# Side-chain swaps in a minibinder against an Actinomyces hydrolase

Our target was an alpha/beta hydrolase from Actinomyces.

Target sequence: MIASQGDQLITFDLPTHGNRQDDKAFNPIEASPEVRMFAQLAHSQSTEIGLRAHSIRAYFSLCDTSAGTFERVWLVSPLLDLEYYIPDMMAEYSVTDEQLEAQTVIDTPRGVLDWPYLRFVEEHPAKLDTPIWIIRGDQDEVVPLGALSRFVGAPGVELVQVEGGKHFLGRPPYLDTLVAWFEERYPA

Starting minibinder: MKILIDPNPKYITKESKITEYRDEDGNIIYLVENPDGSIKVVPNPPEYYVDDLTEEELRRRFI

Structure prediction before any mutation:
Amino acid sequence: MIASQGDQLITFDLPTHGNRQDDKAFNPIEASPEVRMFAQLAHSQSTEIGLRAHSIRAYFSLCDTSAGTFERVWLVSPLLDLEYYIPDMMAEYSVTDEQLEAQTVIDTPRGVLDWPYLRFVEEHPAKLDTPIWIIRGDQDEVVPLGALSRFVGAPGVELVQVEGGKHFLGRPPYLDTLVAWFEERYPA
Amino acid sequence: MKILIDPNPKYITKESKITEYRDEDGNIIYLVENPDGSIKVVPNPPEYYVDDLTEEELRRRFI
């Protein structure tokens, strides 16, 4: 669909994913500069740049983005409000700020708590300066709706919830719904 | 031309065309052109294809 309209899709592997074999870590400090680099490369070729990002990659792409970087943004099961998400996880496992600072890293069944990461997130909230389309499952147990609440009421943000859908929509039975949602919004 | 950026991993198939390229700093990178026209940029030669991996290997490498 993208290529058949003469458009280009640029993908790349963030640290620890895909074909990556280097030492970089999967966190916004190391990942967001890579998104910016590819956005700059794309701008050398065209003024019409969009973003499609899944899950936490939404945060990595938007946490330090200049206004006007992306003219259209599609987010799939996004995690955006890390200032809500991380303290919510800490509260669930009775981890205080003081404990996390002292221990630096605390493992939980829900994920790893990391003090520098929390400090970064508090200083770099995701900013939505462009029209954004969001799709998520209404039964998503990884990213609660509360972690989107500051965003879904904003002007220019459209939310679609998939009945019965969980975090991963990119497979049956919800793959066709995801594809239709994207294609209906993709400019001719 | 419009450009869509997607920082999500995209699997490489046996039909993908791989080209070695040297960037402006002299580093070697690989451009993978897929049959659907998408381009993936990787820092190392791709070592495997989707149809060569088990389901568990896919989970470990791409999640």
């Amino acid at each position: 669909m993208i290529a058949s309209q003469g458009d280009q899709l640029i993908t790349f592997d963030l640290p620890t994913h895909g074909n990556r074999q280097d030492d970089k870590a999967f966190n916004p400090i190391e990942a967001s500069p890579e998104v910016r680099m590819f956005a700059q490369l794309a701008h050398s070729q065209s003024t019409e740049i969009g973003l499609r990002a899944h899950s936490i990659r939404a945060y990595f792409s938007l946490c330090d983005t200049s206004a006007g970087t992306f003219e259209r943004v599609w987010l799939v099961s996004p995690l955006l409000d890390l200032e809500y998400y991380i303290p919510d996880m800490m509260a669930e496992y009775s981890v205080t700020d003081e404990q996390l600072e002292a221990q630096t890293v605390i493992d939980t069944p829900r994920g790893v708590l990391d003090w520098p990461y929390l400090r970064f997130v508090e200083e770099h909230p995701a900013k939505l300066d462009t029209p954004i389309w969001i799709i998520r499952g209404d039964q998503d147990e990884v990213v609660p709706l509360g972690a989107l609440s500051r965003f879904v009421g904003a002007p220019g943000v459209e939310l679609v919830q998939v009945e019965g859908g969980k975090h991963f929509l990119g497979r049956p039975p919800y793959l066709d719904t995801l594809v239709a949602w994207f294609e209906e919004r993709y400019p001719a | 031309m419009k450009i869509l950026i997607d920082p999500n991993p995209k699997y490489i198939t046996k039909e993908s065309k791989i080209t070695e390229y040297r960037d402006e700093d002299g580093n070697i990178i690989y451009l993978v052109e897929n049959p659907d026209g998408s381009i993936k940029v990787v820092p190392n030669p791709p070592e495997y294809y989707v149809d060569d991996l088990t389901e568990e290997e896919l989970r470990r490498r791409f999640i």

Every structure and change in binding was predicted by computation, and none was checked by measurement.

## 1. K2R/Y21E

The first variant, K2R/Y21E, was predicted to be neutral for binding. Unlike the starting design, it could be placed reliably on the target. In the binder's first strand, R2 formed a salt bridge with target D7 and hydrogen bonds to the backbone of target P187 and A188, while binder E21 made no lasting contact. Even so, the starting design remained the parent sequence, our best so far.

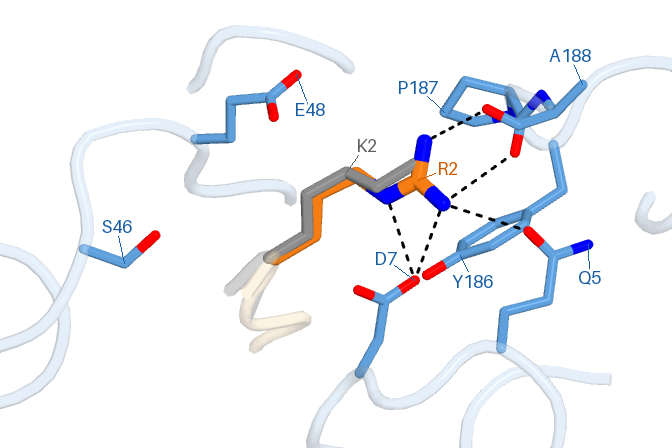
K2R, with the old side chain in gray, the new in orange, and target residues including D7, E48 and P187 in blue. Only one of the repeated predictions is pictured each time, with dashes for its possible hydrogen bonds; only those that persist from model to model count as bonds in the text.

## 2. I3L/N44L

Had I3L/N44L gone ahead, the parent sequence would have been the better predicted binder. These swaps sat in the first strand and a loop. Neither design docked convincingly, so contacts could not explain the loss.

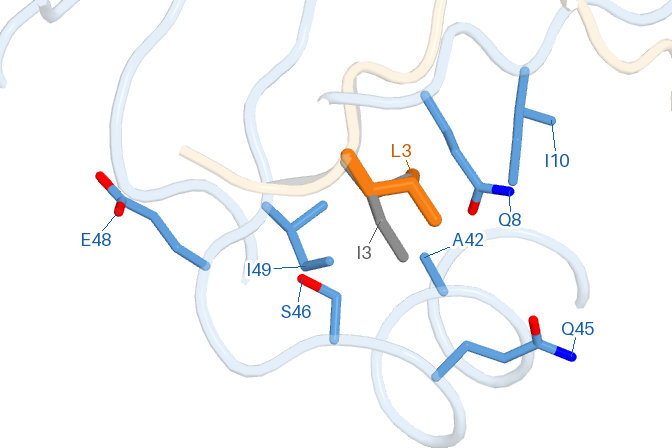
I3L beside target I10, A42, S46 and I49.

## 3. S38V

With S38V, predicted binding stayed put. Trading a hydroxyl for a branched, nonpolar side chain in the fourth strand left the binder's placement uncertain, and the swap was dropped.

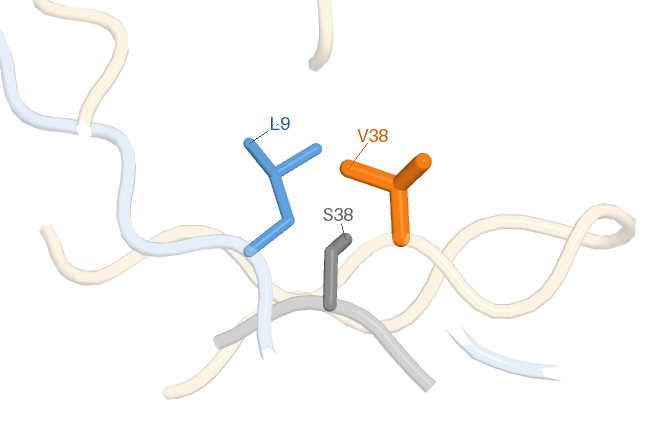
S38V with target L9.

## 4. D36I/G37M

The computed verdict on D36I/G37M was neutral. Two hydrophobic side chains at the entrance to the fourth strand produced no clear binding mode, and the parent sequence stood.

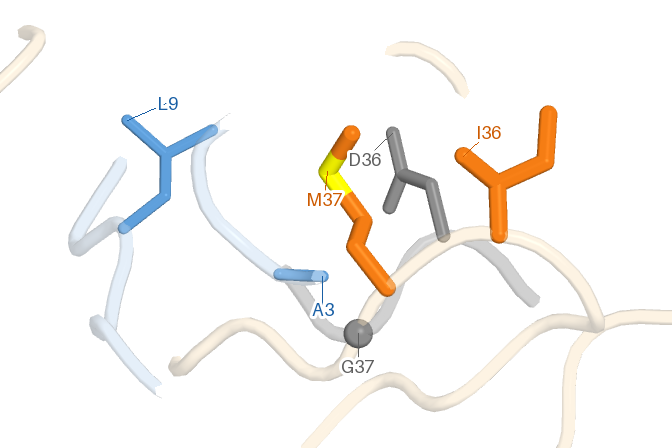
D36I and G37M with target A3 and L9.

## 5. K2R/R61Q

Once K2R/R61Q went in, the parent sequence was outperformed in predicted binding, and both swaps were kept. A defined complex appeared, with binder R2 again pairing its positive charge with target D7 and reaching the backbone of target A188. Q61, in the binder's helix, had no steady partner. Since K2R had brought no gain alongside Y21E, we could not credit arginine alone.

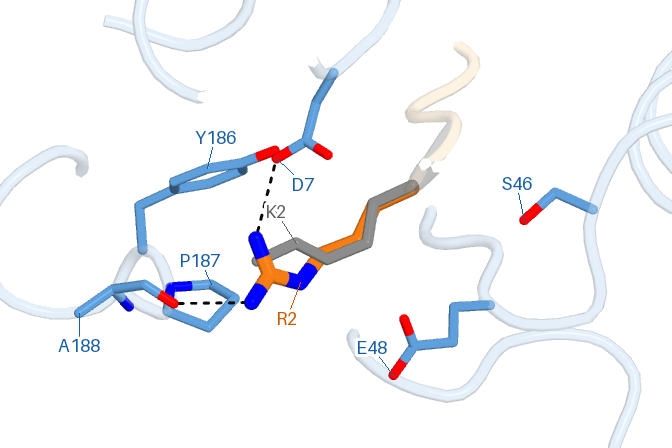
K2R among target D7, E48, P187 and A188.

## 6. L4I

With L4I, predicted binding went up, and the swap was carried forward. This first-strand residue kept its backbone hydrogen bonds to target Q8 and I10 and still rested against L9, G50 and W74. Its other target neighbors changed from L51, R52 and F182 to I2 and Y186, and binder N8 gained contact with target H54. Isoleucine branches closer to the backbone than leucine, which may have suited both the strand and this largely hydrophobic patch.

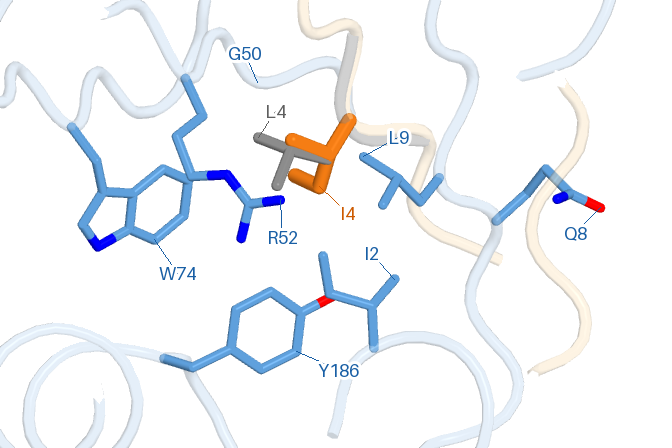
L4I among target I2, L9, W74 and Y186.

## 7. P7V/N8Q/E15G/K40F

The variant P7V/N8Q/E15G/K40F was modelled as stabilizing for binding and became the parent sequence. The binder shifted on the target. Its V7 retained proline's contacts with target F12, L14 and R57, added A53, and paired with the backbone of target R52 and H54. Valine has the backbone NH that proline lacks, so it plausibly extended the strand pairing.

Meanwhile, binder Q8 only grazed the target, loop position 15 stayed out of contact, and F40 gave up lysine's links to target D13 and N19. With four swaps at once, the credit could not be divided.

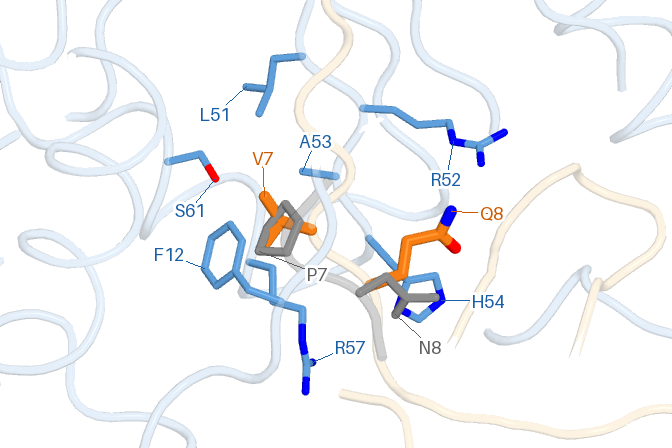
P7V and N8Q with target F12, R52, H54 and R57.

## 8. I39T

Had I39T been adopted, the parent sequence would only have been matched in predicted binding. Isoleucine in the fourth strand had leaned on target L9, whereas the smaller, polar threonine just brushed target L9 and T11. That packing seemed dispensable, or was offset by a new contact between binder Q8 and target H54.

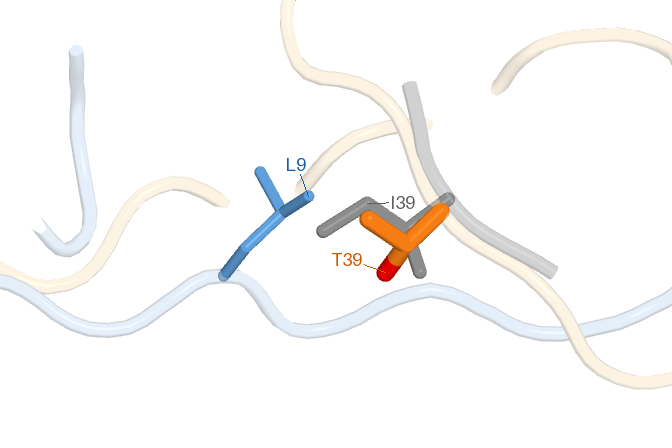
I39T beside target L9.

## 9. I3L/S38D

With I3L/S38D, predicted binding went down sharply, and no reliable complex remained. Binder I3 had nestled among target I10, A42, S46 and I49, while binder S38 hardly reached target R52. Both variants carrying I3L were rejected, suggesting that this pocket preferred isoleucine's shape, although neither tested the swap alone.

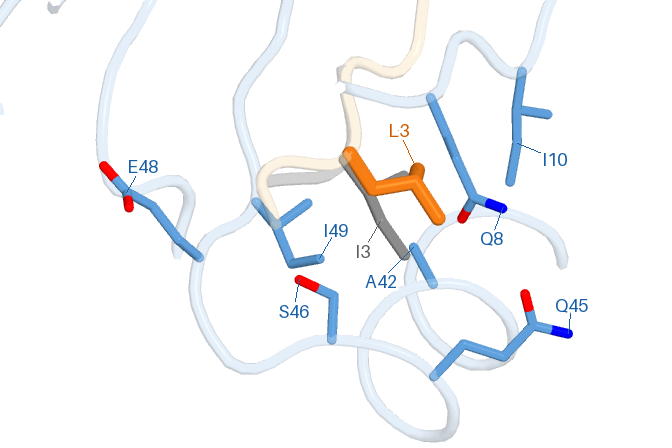
I3L among target I10, A42, Q45 and I49.

## 10. R2K

The reversal R2K came out neutral for predicted binding. Lysine preserved the salt bridge to target D7 and the backbone pairing with target Q8, and added a hydrogen bond to target Q5. Either positive side chain appeared to serve, and the parent sequence kept arginine.

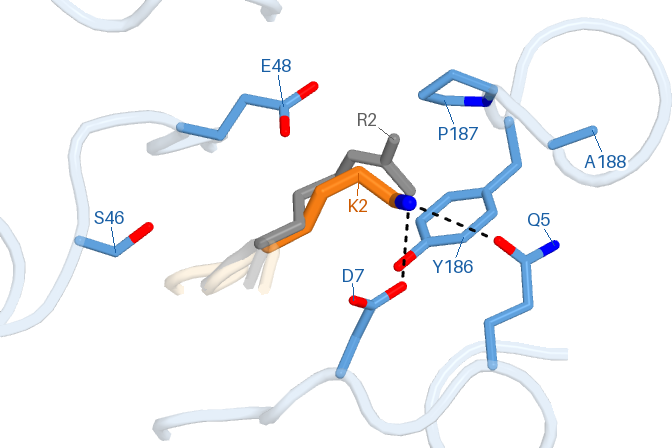
R2K with target Q5, D7, E48 and P187.

## 11. D51P

Had D51P gone ahead, the parent sequence would have been by far the better predicted binder. D51, in a binder loop, had hydrogen-bonded through its backbone to target R171. With proline, the binder could no longer be placed with confidence, perhaps because the rigid ring distorted that loop.

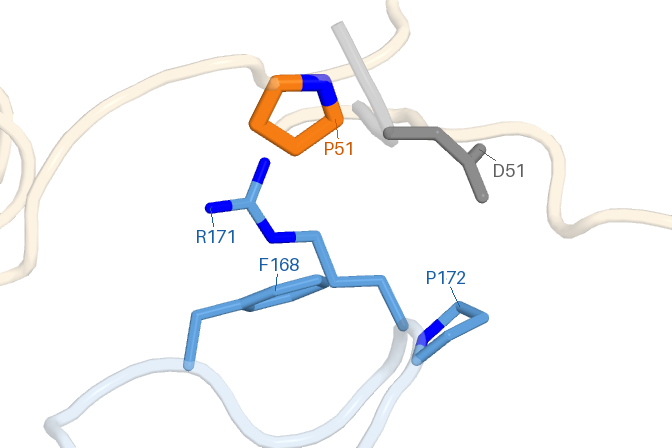
D51P, laid onto the earlier design's pose, near target F168, R171 and P172.

## 12. I29V/P46E

With I29V/P46E, predicted binding rose, giving us a new parent sequence. Neither position, one in the third strand and one in a loop, touched the target steadily before or after. Elsewhere, binder Y11 gained contact with target G170, and binder T13 and V50 with target R171, while binder I63 left target F26. Any benefit was presumably indirect.

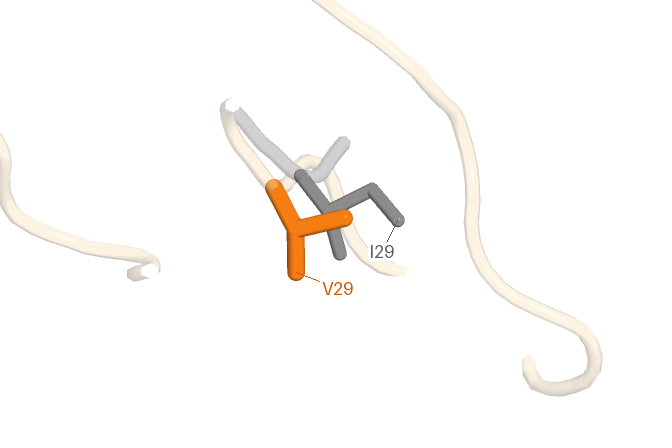
I29V, with no target residue close enough to be drawn.

## 13. V7Q/L58A

The computed verdict on V7Q/L58A was strongly destabilizing for binding, and the pair was discarded. Binder Q7 kept valine's contacts and even added hydrogen bonds to target F12 and R57, but placed a polar amide against hydrophobic neighbors. In the binder's helix, the small A58 still met target F168 but no longer R171. Either change might have cost more than the new bonds repaid.

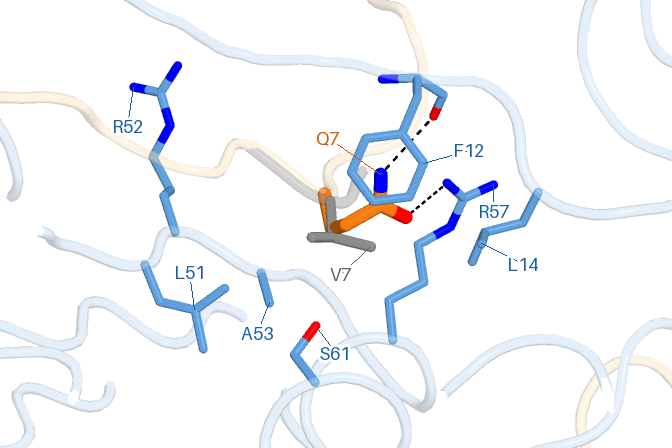
V7Q among target F12, L14, A53 and R57.

## 14. Y11F/L58M

When Y11F/L58M went in, the parent sequence was matched as a predicted binder, and so it stayed. Lacking tyrosine's hydroxyl, binder loop residue F11 held on to target F168 but lost G170. Binder M58 covered target F168 and R171 as leucine had. Although a few contacts disappeared elsewhere, similar bulk at both positions seemed sufficient.

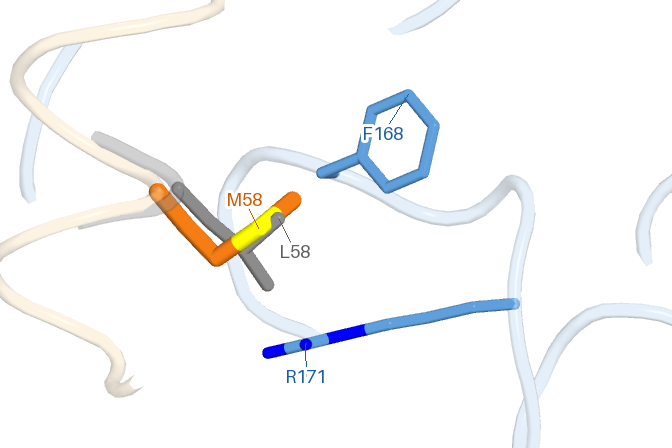
L58M beside target F168 and R171.

## 15. T13F

With T13F, predicted binding fell, and the swap was left behind. Threonine in this loop had touched target R171, and phenylalanine reached P172 and L175 as well. However, target R171 lost its packing with binder V50 and L58 and its salt bridge with binder E55. The large ring may have pushed that arginine away from its partners.

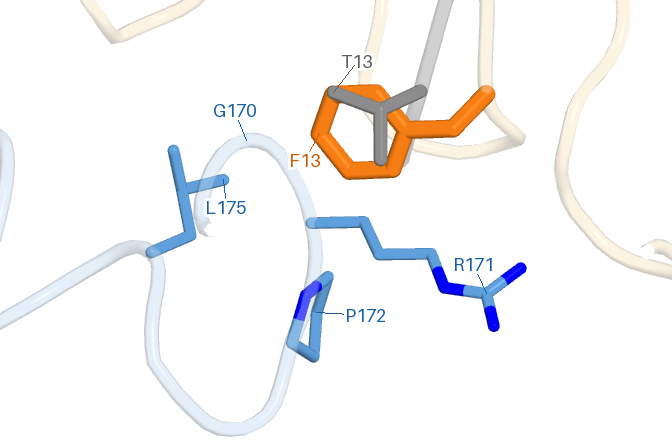
T13F with target R171, P172 and L175.

## 16. I4L/K10F/Y11L/L58I

The variant I4L/K10F/Y11L/L58I was predicted to be severely destabilizing for binding and was not kept. It undid the earlier gain at binder position 4, removed the charge that paired with target D13, and reshaped two side chains that had lain against target F168. No trustworthy complex remained to show which mattered most.

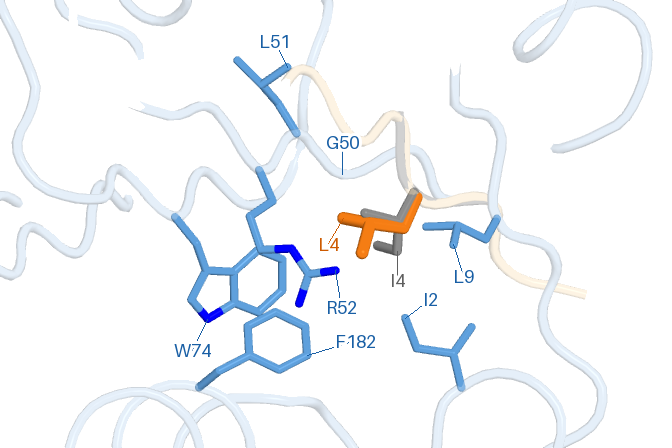
I4L among target L9, G50, W74 and F182.

## What the predictions favored

The best design carried K2R/L4I/P7V/N8Q/E15G/I29V/K40F/P46E/R61Q and was predicted to bind far better than the start.

Final sequence: MRIIIDVQPKYITKGSKITEYRDEDGNIVYLVENPDGSIFVVPNPEEYYVDDLTEEELRRQFI

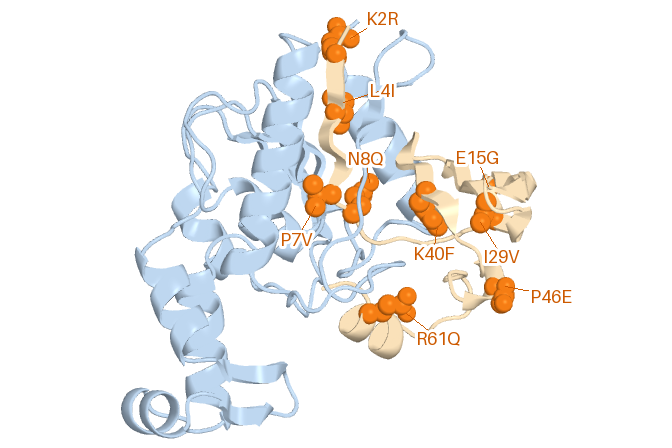
The whole final complex, with the target in pale blue, the binder in pale orange, and side chains that differ from the start as orange spheres.

So what did this target want? First, the predictions favored a binder strand, positions 2 to 7, whose backbone paired with target Q8 and I10 on one side and the stretch from E48 to H54 on the other. Along it, they favored arginine or lysine at position 2, facing target D7, and branched hydrophobic residues: isoleucine at 3 and 4 and valine at 7. The evidence was cleanest at position 4.

Second, they favored packing around target F168 and R171, with an aromatic ring at binder position 11, a modest side chain at 13, and leucine or methionine at 58. Binder E55 supplied a salt bridge there, though it was never varied.

The clearest things to avoid in the binder were proline at 51, phenylalanine at 13 and leucine at 4. Leucine at 3, glutamine at 7 and alanine at 58 were also suspect, but their predicted losses came only in company with other swaps.